Interviewer: The target is barstar, the barnase inhibitor, from Actinomycetes: MPQAEECFALELVERFPPLGKNIDFYYDGPEDFLAHVFFGIEVTREVVAAYVADIGGVSIGGGLDWRGVLGFLNRCLQSGGAAVRTVIGTSFLFQLPTPGHEGYGIVEELDDELARLFESARPNG

The starting binder is this nanobody: DVQLVESGGGLVQAGGSLRLSCAASGFTFSEYSMYWGRQAPGKGREWVSFITILGRYTAYASSVKGRFTISRDNAKNTLYLQMNNLKPEDTALYYCAKGSPNFPLRIESWGQGTQVTVSS

Co-folded model of the target and the binder:
């Protein structure tokens, strides 16, 4: 079934509207949704930025619900197919900050399924 | 317990239009993404269209993009497919399908379908 990753991204942005404002830039033609770029660049960047702002005490209402996004992705791993698991693992989780960089603490906020997949995708942290 | 009942199919000439409906019951319609699929004679099932739980986002198979429009009315528990500029290759049994609240690509139930026949 083509579009598995597109449908997943569309449900994500419907639940978390700030993630949707740039989604059109991730299409390369009418059927070519660049899912791995969207999840690795847009979603990872926005989630980490919201996390950093929140822990730094500078978050003002109306920002991205980063904790909600992590919860949704975790539930999707519990019931999702291979395409969803691959996008979350190889794009979103793989692109999280590396040790010693700003925002790395978000790795400690990953729920059970996300944490297991993160350890598989980045075994050295 | 879950019921999906399609209607609105029929015989139509090429270039014509039809509007399909899918009446949903036995679940909280507004919490589930919904799909239209079809199956032509002698062929496997083909995905046609997808709509998110609030209806803000839709996706289409390339063969129908620009001609078909999926929509939903959560107050009426009804899913729709507006089909314009119909072609003989659109001839198929059309069925709606219920997704999952946490994973829209996981189809949990299908309707029995409504026949669409497009003559040249």
């Amino acid at each position: 079934m083509p579009q598995a990753e597109e449908c997943f991204a569309l449900e994500l942005v419907e639940r978390f509207p700030p993630l949707g404002k740039n989604i059109d830039f991730y299409y390369d033609g009418p059927e070519d949704f660049l899912a791995h770029v969207f999840f690795g660049i847009e979603v990872t960047r926005e989630v980490v930025a919201a996390y950093v702002a929140d822990i730094g005490g500078v978050s003002i209402g109306g920002g991205l619900d980063w904790r909600g996004v992590l919860g949704f992705l975790n539930r999707c791993l519990q019931s999702g197919g291979a395409a969803v698991r691959t996008v979350i693992g190889t794009s979103f989780l793989f692109q999280l900050p590396t040790p010693g960089h700003e925002g790395y603490g978000i790795v400690e906020e990953l729920d059970d399924e996300l944490a297991r997949l993160f350890e598989s995708a980045r075994p050295n942290g | 317990d879950v019921q999906l009942v399609e209607s609105g199919g029929g015989l139509v000439q090429a270039g014509g239009s039809l509007r399909l409906s899918c009446a949903a019951s036995g679940f909280t319609f507004s919490e589930y993404s919904m799909y239209w699929g079809r199956q032509a004679p002698g062929k496997g099932r083909e995905w046609v269209s997808f709509i998110t739980i609030l209806g803000r986002y839709t996706a289409y198979a390339s063969s129908v993009k620009g001609r078909f429009t999926i929509s939903r009315d959560n107050a009426k528990n009804t899913l729709y497919l507006q089909m314009n500029n119909l072609k003989p290759e659109d001839t198929a049994l059309y069925y709606c399908a219920k997704g999952s609240p946490n994973f829209p690509l996981r189809i949990e139930s299908w309707g029995q379908g409504t026949q669409v026949t497009v003559s040249s």

Designer: All structures and binding effects here are computed, not measured, and may be mistaken.

Interviewer: Numbering each chain sequentially, what does L105G do in the binder's CDR3?

Designer: It ranks higher and becomes the working design. Leucine lies against target A4 and C7, whereas glycine only grazes C7. Elsewhere, binder S33 gains a hydrogen bond to target E11, and binder N102 and F103 reach target S79. Removing bulk may let the loop settle better.

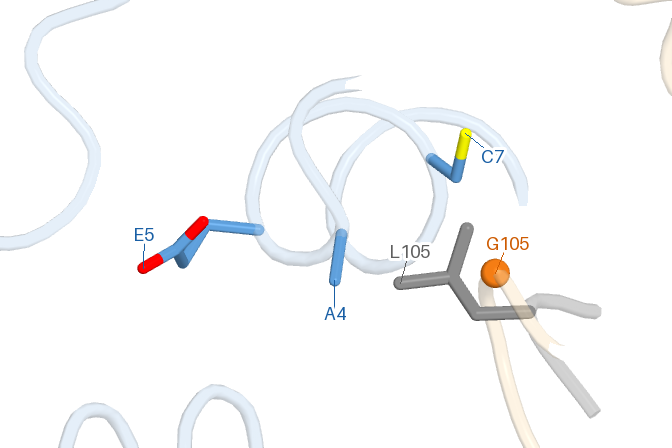
L105G near target A4 and C7, with the old side chain gray, the new residue orange and the target blue. Here and below, any dashes link polar atoms that lie close in one sampled model; the discussion ignores those that don't recur across predictions.

Interviewer: What about N102M in the same loop?

Designer: It ranks about level, so asparagine stays. Methionine trades a backbone hydrogen bond to target S79 for packing against R75. Binder I53 and R56 gain contacts with target E14, but S33 loses its bond, so the changes may cancel.

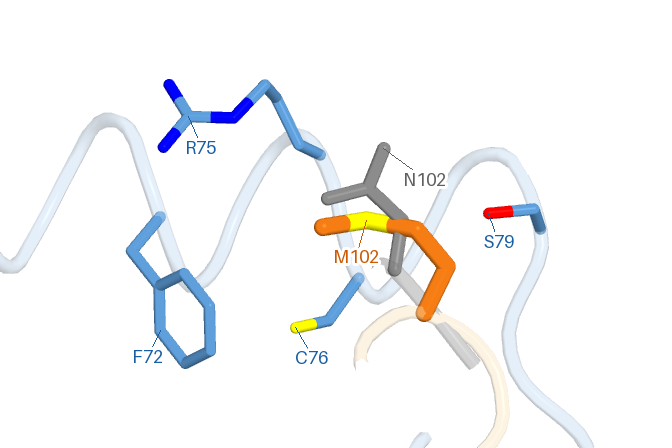
N102M beside target R75 and S79.

Interviewer: How does I53D/Y57N fare in CDR2?

Designer: Predicted affinity is far lower. Aspartate puts negative charge near target E11 and E14, which probably repel it. Asparagine hydrogen-bonds to E14 and still touches L10, but gives up tyrosine's packing against V13 and E14. Either mutation could be responsible.

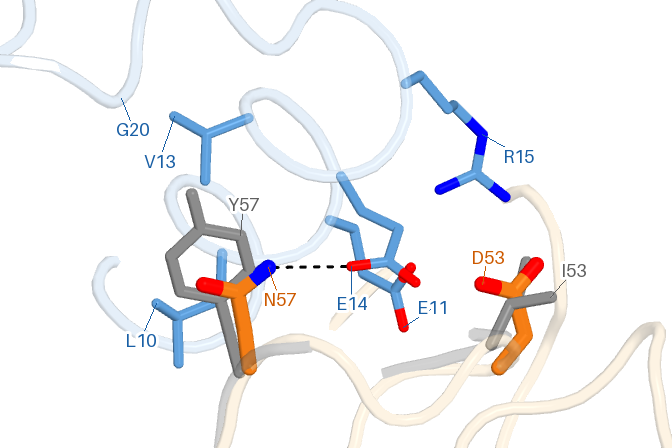
I53D/Y57N with target L10, E11, V13 and E14.

Interviewer: And T52Y/A59H, also in CDR2?

Designer: That scores far below the working design. Threonine fits against target L10, E11 and E14 and hydrogen-bonds to E14, while alanine brushes E6 and L10. The variant cannot be placed reliably, so its contacts are unknown. Crowding by the larger side chains is one possibility.

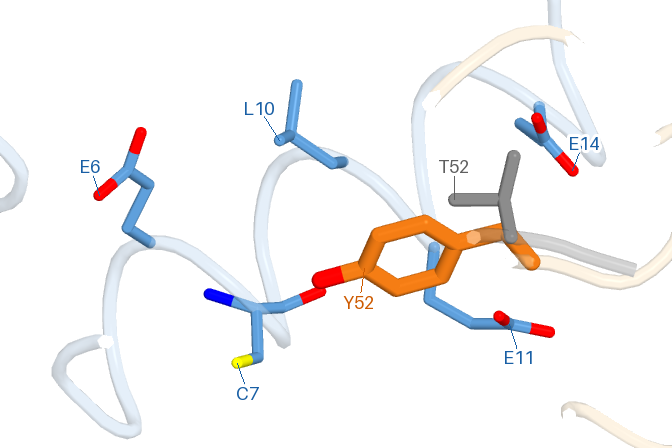
T52Y among target L10, E11 and E14.

Interviewer: What happens with I53F/N102D, one mutation in each loop?

Designer: It ranks far higher, and both mutations enter the working design. Phenylalanine keeps the backbone hydrogen bond to target E14 and adds packing against E14 and R15, whose long side chains offer a ring some hydrocarbon surface. Aspartate keeps the backbone bond to target S79 and adds a salt bridge to R75. Both look helpful, but their contributions cannot be separated.

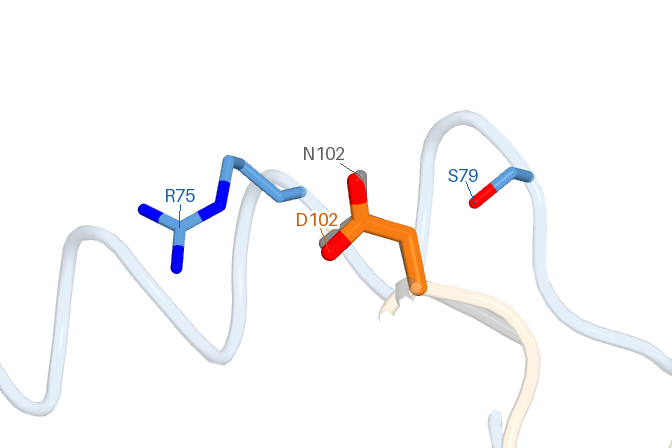
N102D with target R75 and S79.

Interviewer: Where does D102V/P104W, in CDR3, land?

Designer: It ranks lower. Valine cannot form the salt bridge to target R75, and the bond to S79 goes too. Tryptophan covers target F8, C76 and V84, as proline does, and adds E11 and F72. That extra packing apparently fails to offset the lost polar contacts, which include some between CDR2 and target E14.

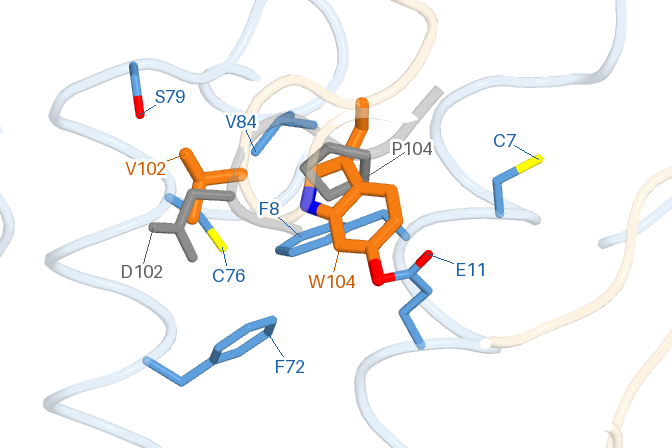
D102V/P104W near target F8, F72, C76, S79 and V84.

Interviewer: Back in CDR2, what does F50V/L54W do?

Designer: Predicted affinity is much lower. Phenylalanine rests on target C7, L10 and E11, while the smaller valine makes no lasting contact. Tryptophan merely repeats leucine's contacts with target E14. Binder R56 and D102 also lose their salt bridges. Removing the ring at 50 may loosen the interface, though tryptophan could contribute.

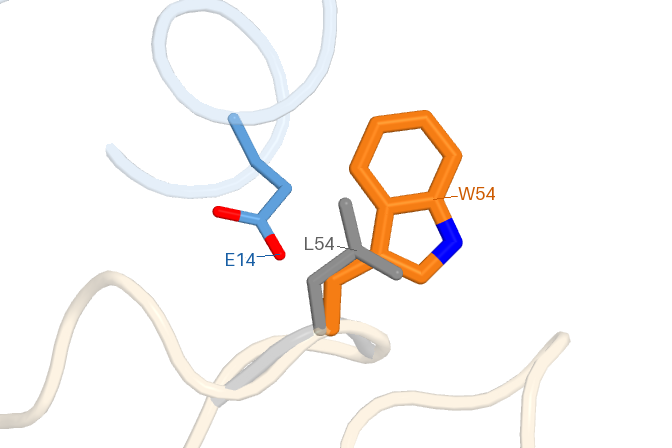
L54W beside target E14.

Interviewer: What about F103S alone, in CDR3?

Designer: The ranking is essentially unchanged, so the working design stands. Phenylalanine lies across target S79, G80 and G81; serine touches S79 and hydrogen-bonds to its backbone. A small polar group seems to serve as well as a ring here.

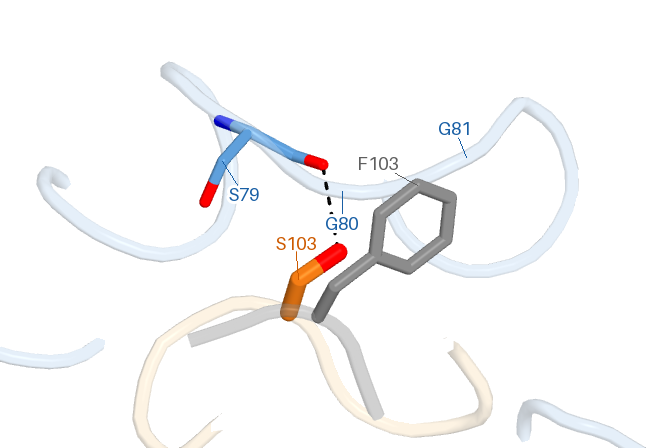
F103S with target S79, G80 and G81.

Interviewer: And combined with a CDR2 mutation, as L54K/F103S?

Designer: It scores about even with the working design and is not kept. Lysine preserves leucine's packing and backbone bond to target E14 without forming a salt bridge. Serine again replaces ring packing with hydrogen bonding to target S79.

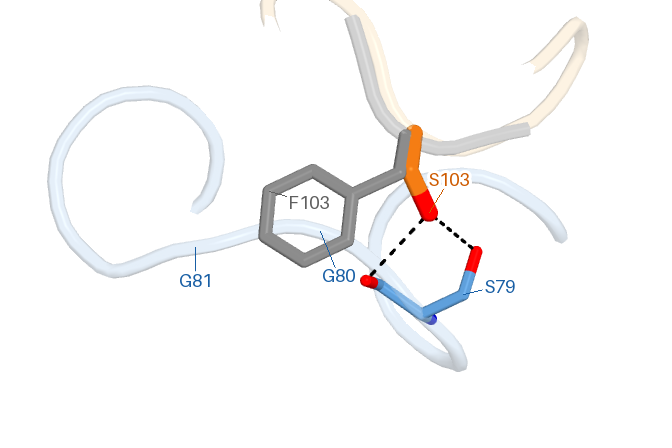
F103S from this pair, beside target S79, G80 and G81.

Interviewer: How does T52Y/G105I, spanning both loops, compare?

Designer: It ranks far lower. Threonine packs against target L10 and E14 and bonds to E14, and glycine skims C7, but the variant has no dependable binding arrangement. Both trials containing T52Y end this way, which casts suspicion on tyrosine without isolating it.

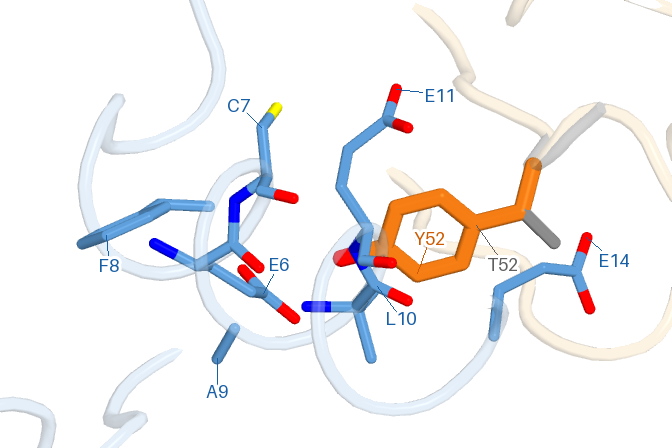
T52Y laid onto the earlier design's pose, near target L10, E11 and E14.

Interviewer: What does G105T do by itself?

Designer: Predicted affinity is about the same, and glycine stays. Threonine reaches target A4, where glycine only grazes C7. Neighboring contacts shift both ways: binder P104 gains target E11, while binder D102 loses its bond to target S79. The position apparently has room for a small side chain.

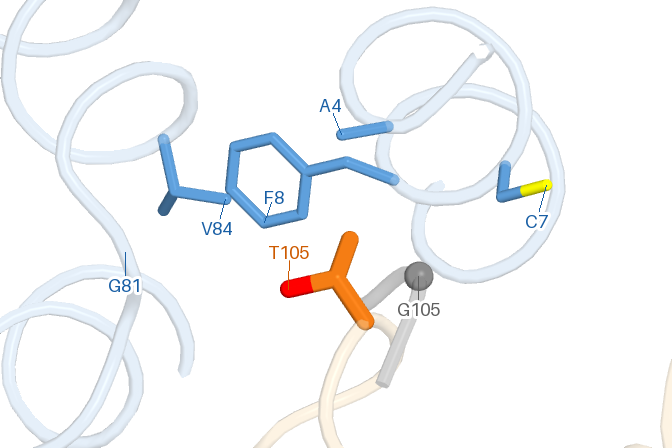
G105T near target A4, C7 and F8.

Interviewer: And G55K, at a glycine in CDR2?

Designer: It scores far below the working design. Both residues make a backbone hydrogen bond to target E14, and the only loss is binder P104's contact with target V84. The contacts do not explain so large a drop. Perhaps the loop needs a backbone shape that glycine adopts more easily.

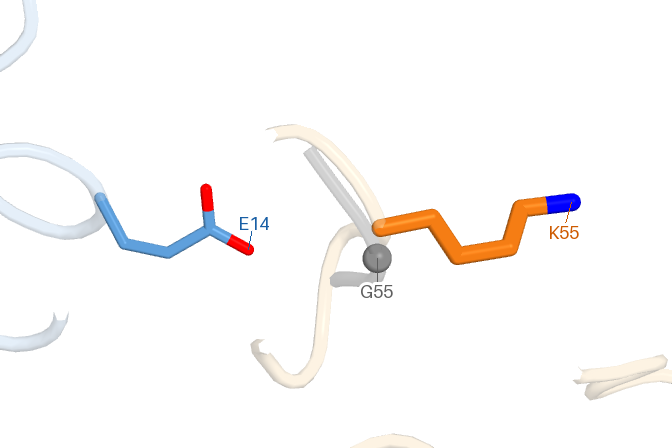
G55K next to target E14.

Interviewer: What about L54K/R56T, on either side of it?

Designer: The ranking holds steady, and neither is carried forward. Lysine again matches leucine's contacts. Threonine gives up arginine's packing and salt bridge with target E14, but hydrogen-bonds to it through both backbone and side chain. Positive charge at binder position 56 therefore seems dispensable.

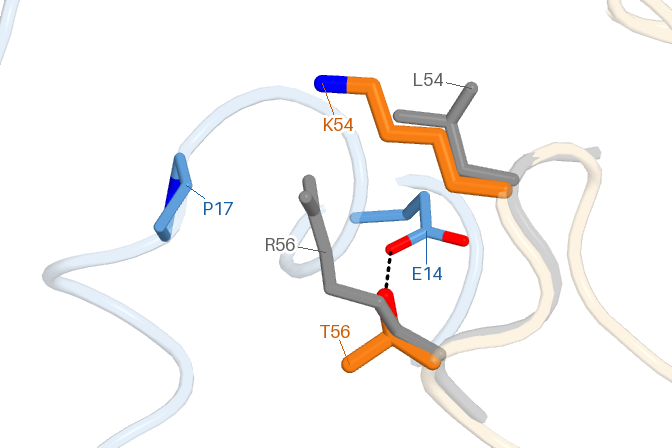
L54K/R56T with target E14 and P17.

Interviewer: How does S100G/F103S fare in CDR3?

Designer: Predicted affinity is higher, making this the working design. Binder position 100 has no persistent target contact before or after, and serine at 103 retains only the packing on target S79. Binder D102 gains a salt bridge to target R15, although binder R56 loses its bridge to target E14. Since F103S alone is neutral, S100G probably matters, alone or together with it, perhaps by letting the loop rearrange.

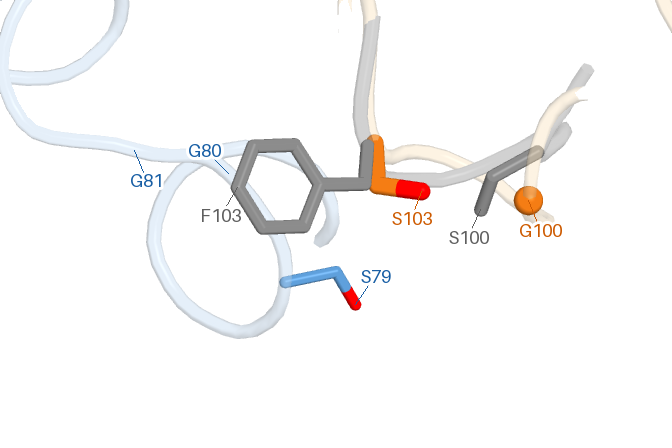
S100G/F103S with target S79, G80 and G81.

Interviewer: What follows from L54D/D102N, across the two loops?

Designer: It ranks far lower. No trustworthy complex emerges, so only the old contacts can guide us. Aspartate replaces a leucine lying against target E14, inviting repulsion, while asparagine removes the charge that pairs with target R15 and R75. Both plausibly hurt.

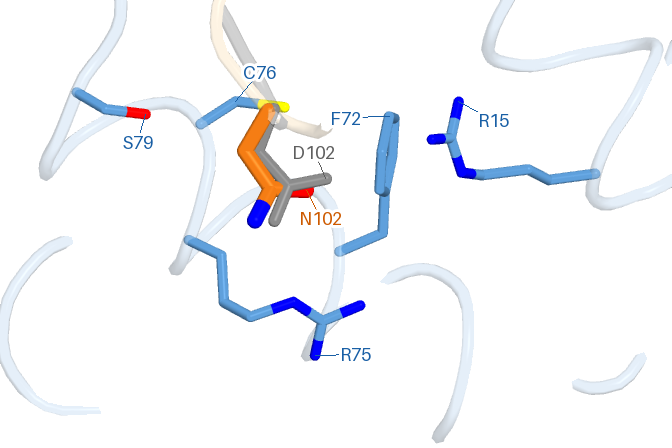
D102N near target R15, R75 and S79.

Interviewer: And F50N/P104H, in CDR2 and CDR3?

Designer: Predicted affinity is far lower. Asparagine only brushes target P2 and C7, losing phenylalanine's packing against C7 and L10. Histidine retains most of proline's contacts and hydrogen-bonds to target E11. The loss at 50 is the more visible explanation and echoes the pair containing F50V, but neither trial isolates it.

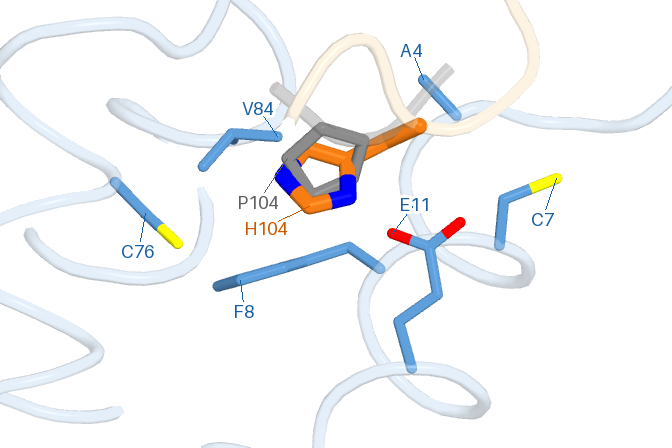
P104H among target C7, F8, E11, C76 and V84.

Interviewer: Where does F53Y/L54D, in CDR2, rank?

Designer: Much lower than the working design. Tyrosine reproduces phenylalanine's contacts with target E14 and R15. Aspartate keeps leucine's contacts too, but sets its negative charge beside E14. Repulsion is the likelier cause, especially as lysine is tolerated at 54, though tyrosine is never tested alone.

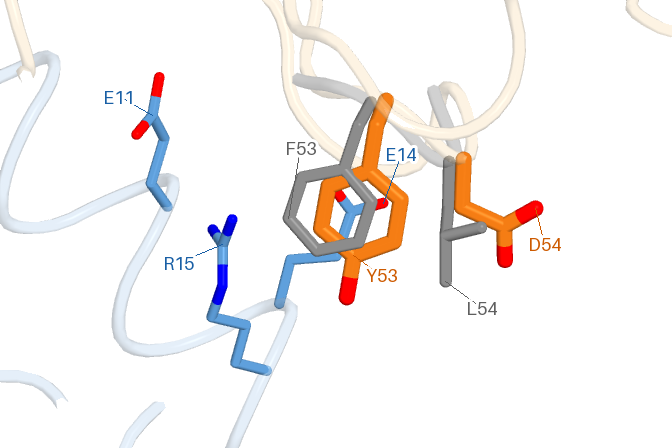
F53Y/L54D beside target E11, E14 and R15.

Interviewer: What does Y57M/P104V do, with one mutation in each loop?

Designer: It scores far below the working design. Methionine keeps tyrosine's contacts with target L10 and V13 but loses E14. Valine touches only target G80, leaving the patch of C7, F8, E11, C76 and V84 that proline covers. Both replacements are hydrophobic, which suggests that shape matters too.

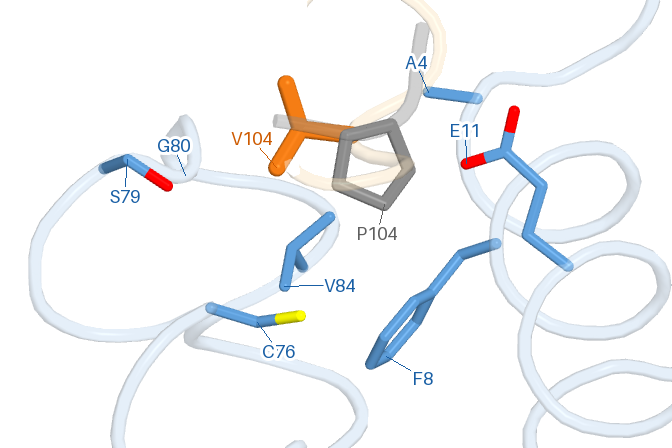
P104V near target F8, C76, G80 and V84.

Interviewer: Which design is best overall?

Designer: The one carrying I53F/S100G/N102D/F103S/L105G. It ranks far higher than the start, and its interface is predicted with confidence. Its sequence is: DVQLVESGGGLVQAGGSLRLSCAASGFTFSEYSMYWGRQAPGKGREWVSFITFLGRYTAYASSVKGRFTISRDNAKNTLYLQMNNLKPEDTALYYCAKGGPDSPGRIESWGQGTQVTVSS

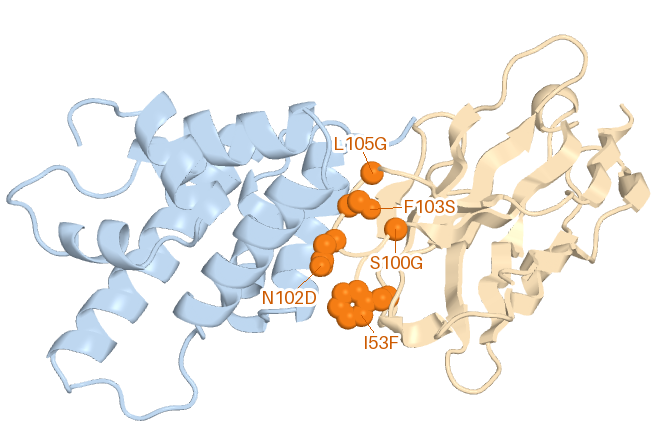
The whole final complex, target pale blue and binder pale orange, with side chains that differ from the start as orange spheres.

Interviewer: What does this target want from a binder?

Designer: The predictions favor a CDR2 that wraps target E14 in hydrogen bonds, from the side chain of binder T52 and the backbone of positions 53 to 56. They favor aromatic rings at binder positions 50, 53 and 57, packed along the target helix from C7 to R15, and glycine at 55.

In CDR3, they favor aspartate at 102 to pair with target R15 and R75, and proline at 104 against the hydrophobic patch around target F8, C76 and V84. Glycine at binder position 100 does well alongside serine at 103, and 105 prefers something small, glycine or threonine. Binder positions 54 and 56 tolerate lysine and threonine, respectively.

They disfavor lysine at 55, acidic residues at 53 or 54 near the target's glutamates, a bulky ring at 52, and losing the ring at 50 or the charge at 102. Except for G55K, those warnings come from paired mutations, so the blame on each position remains an inference.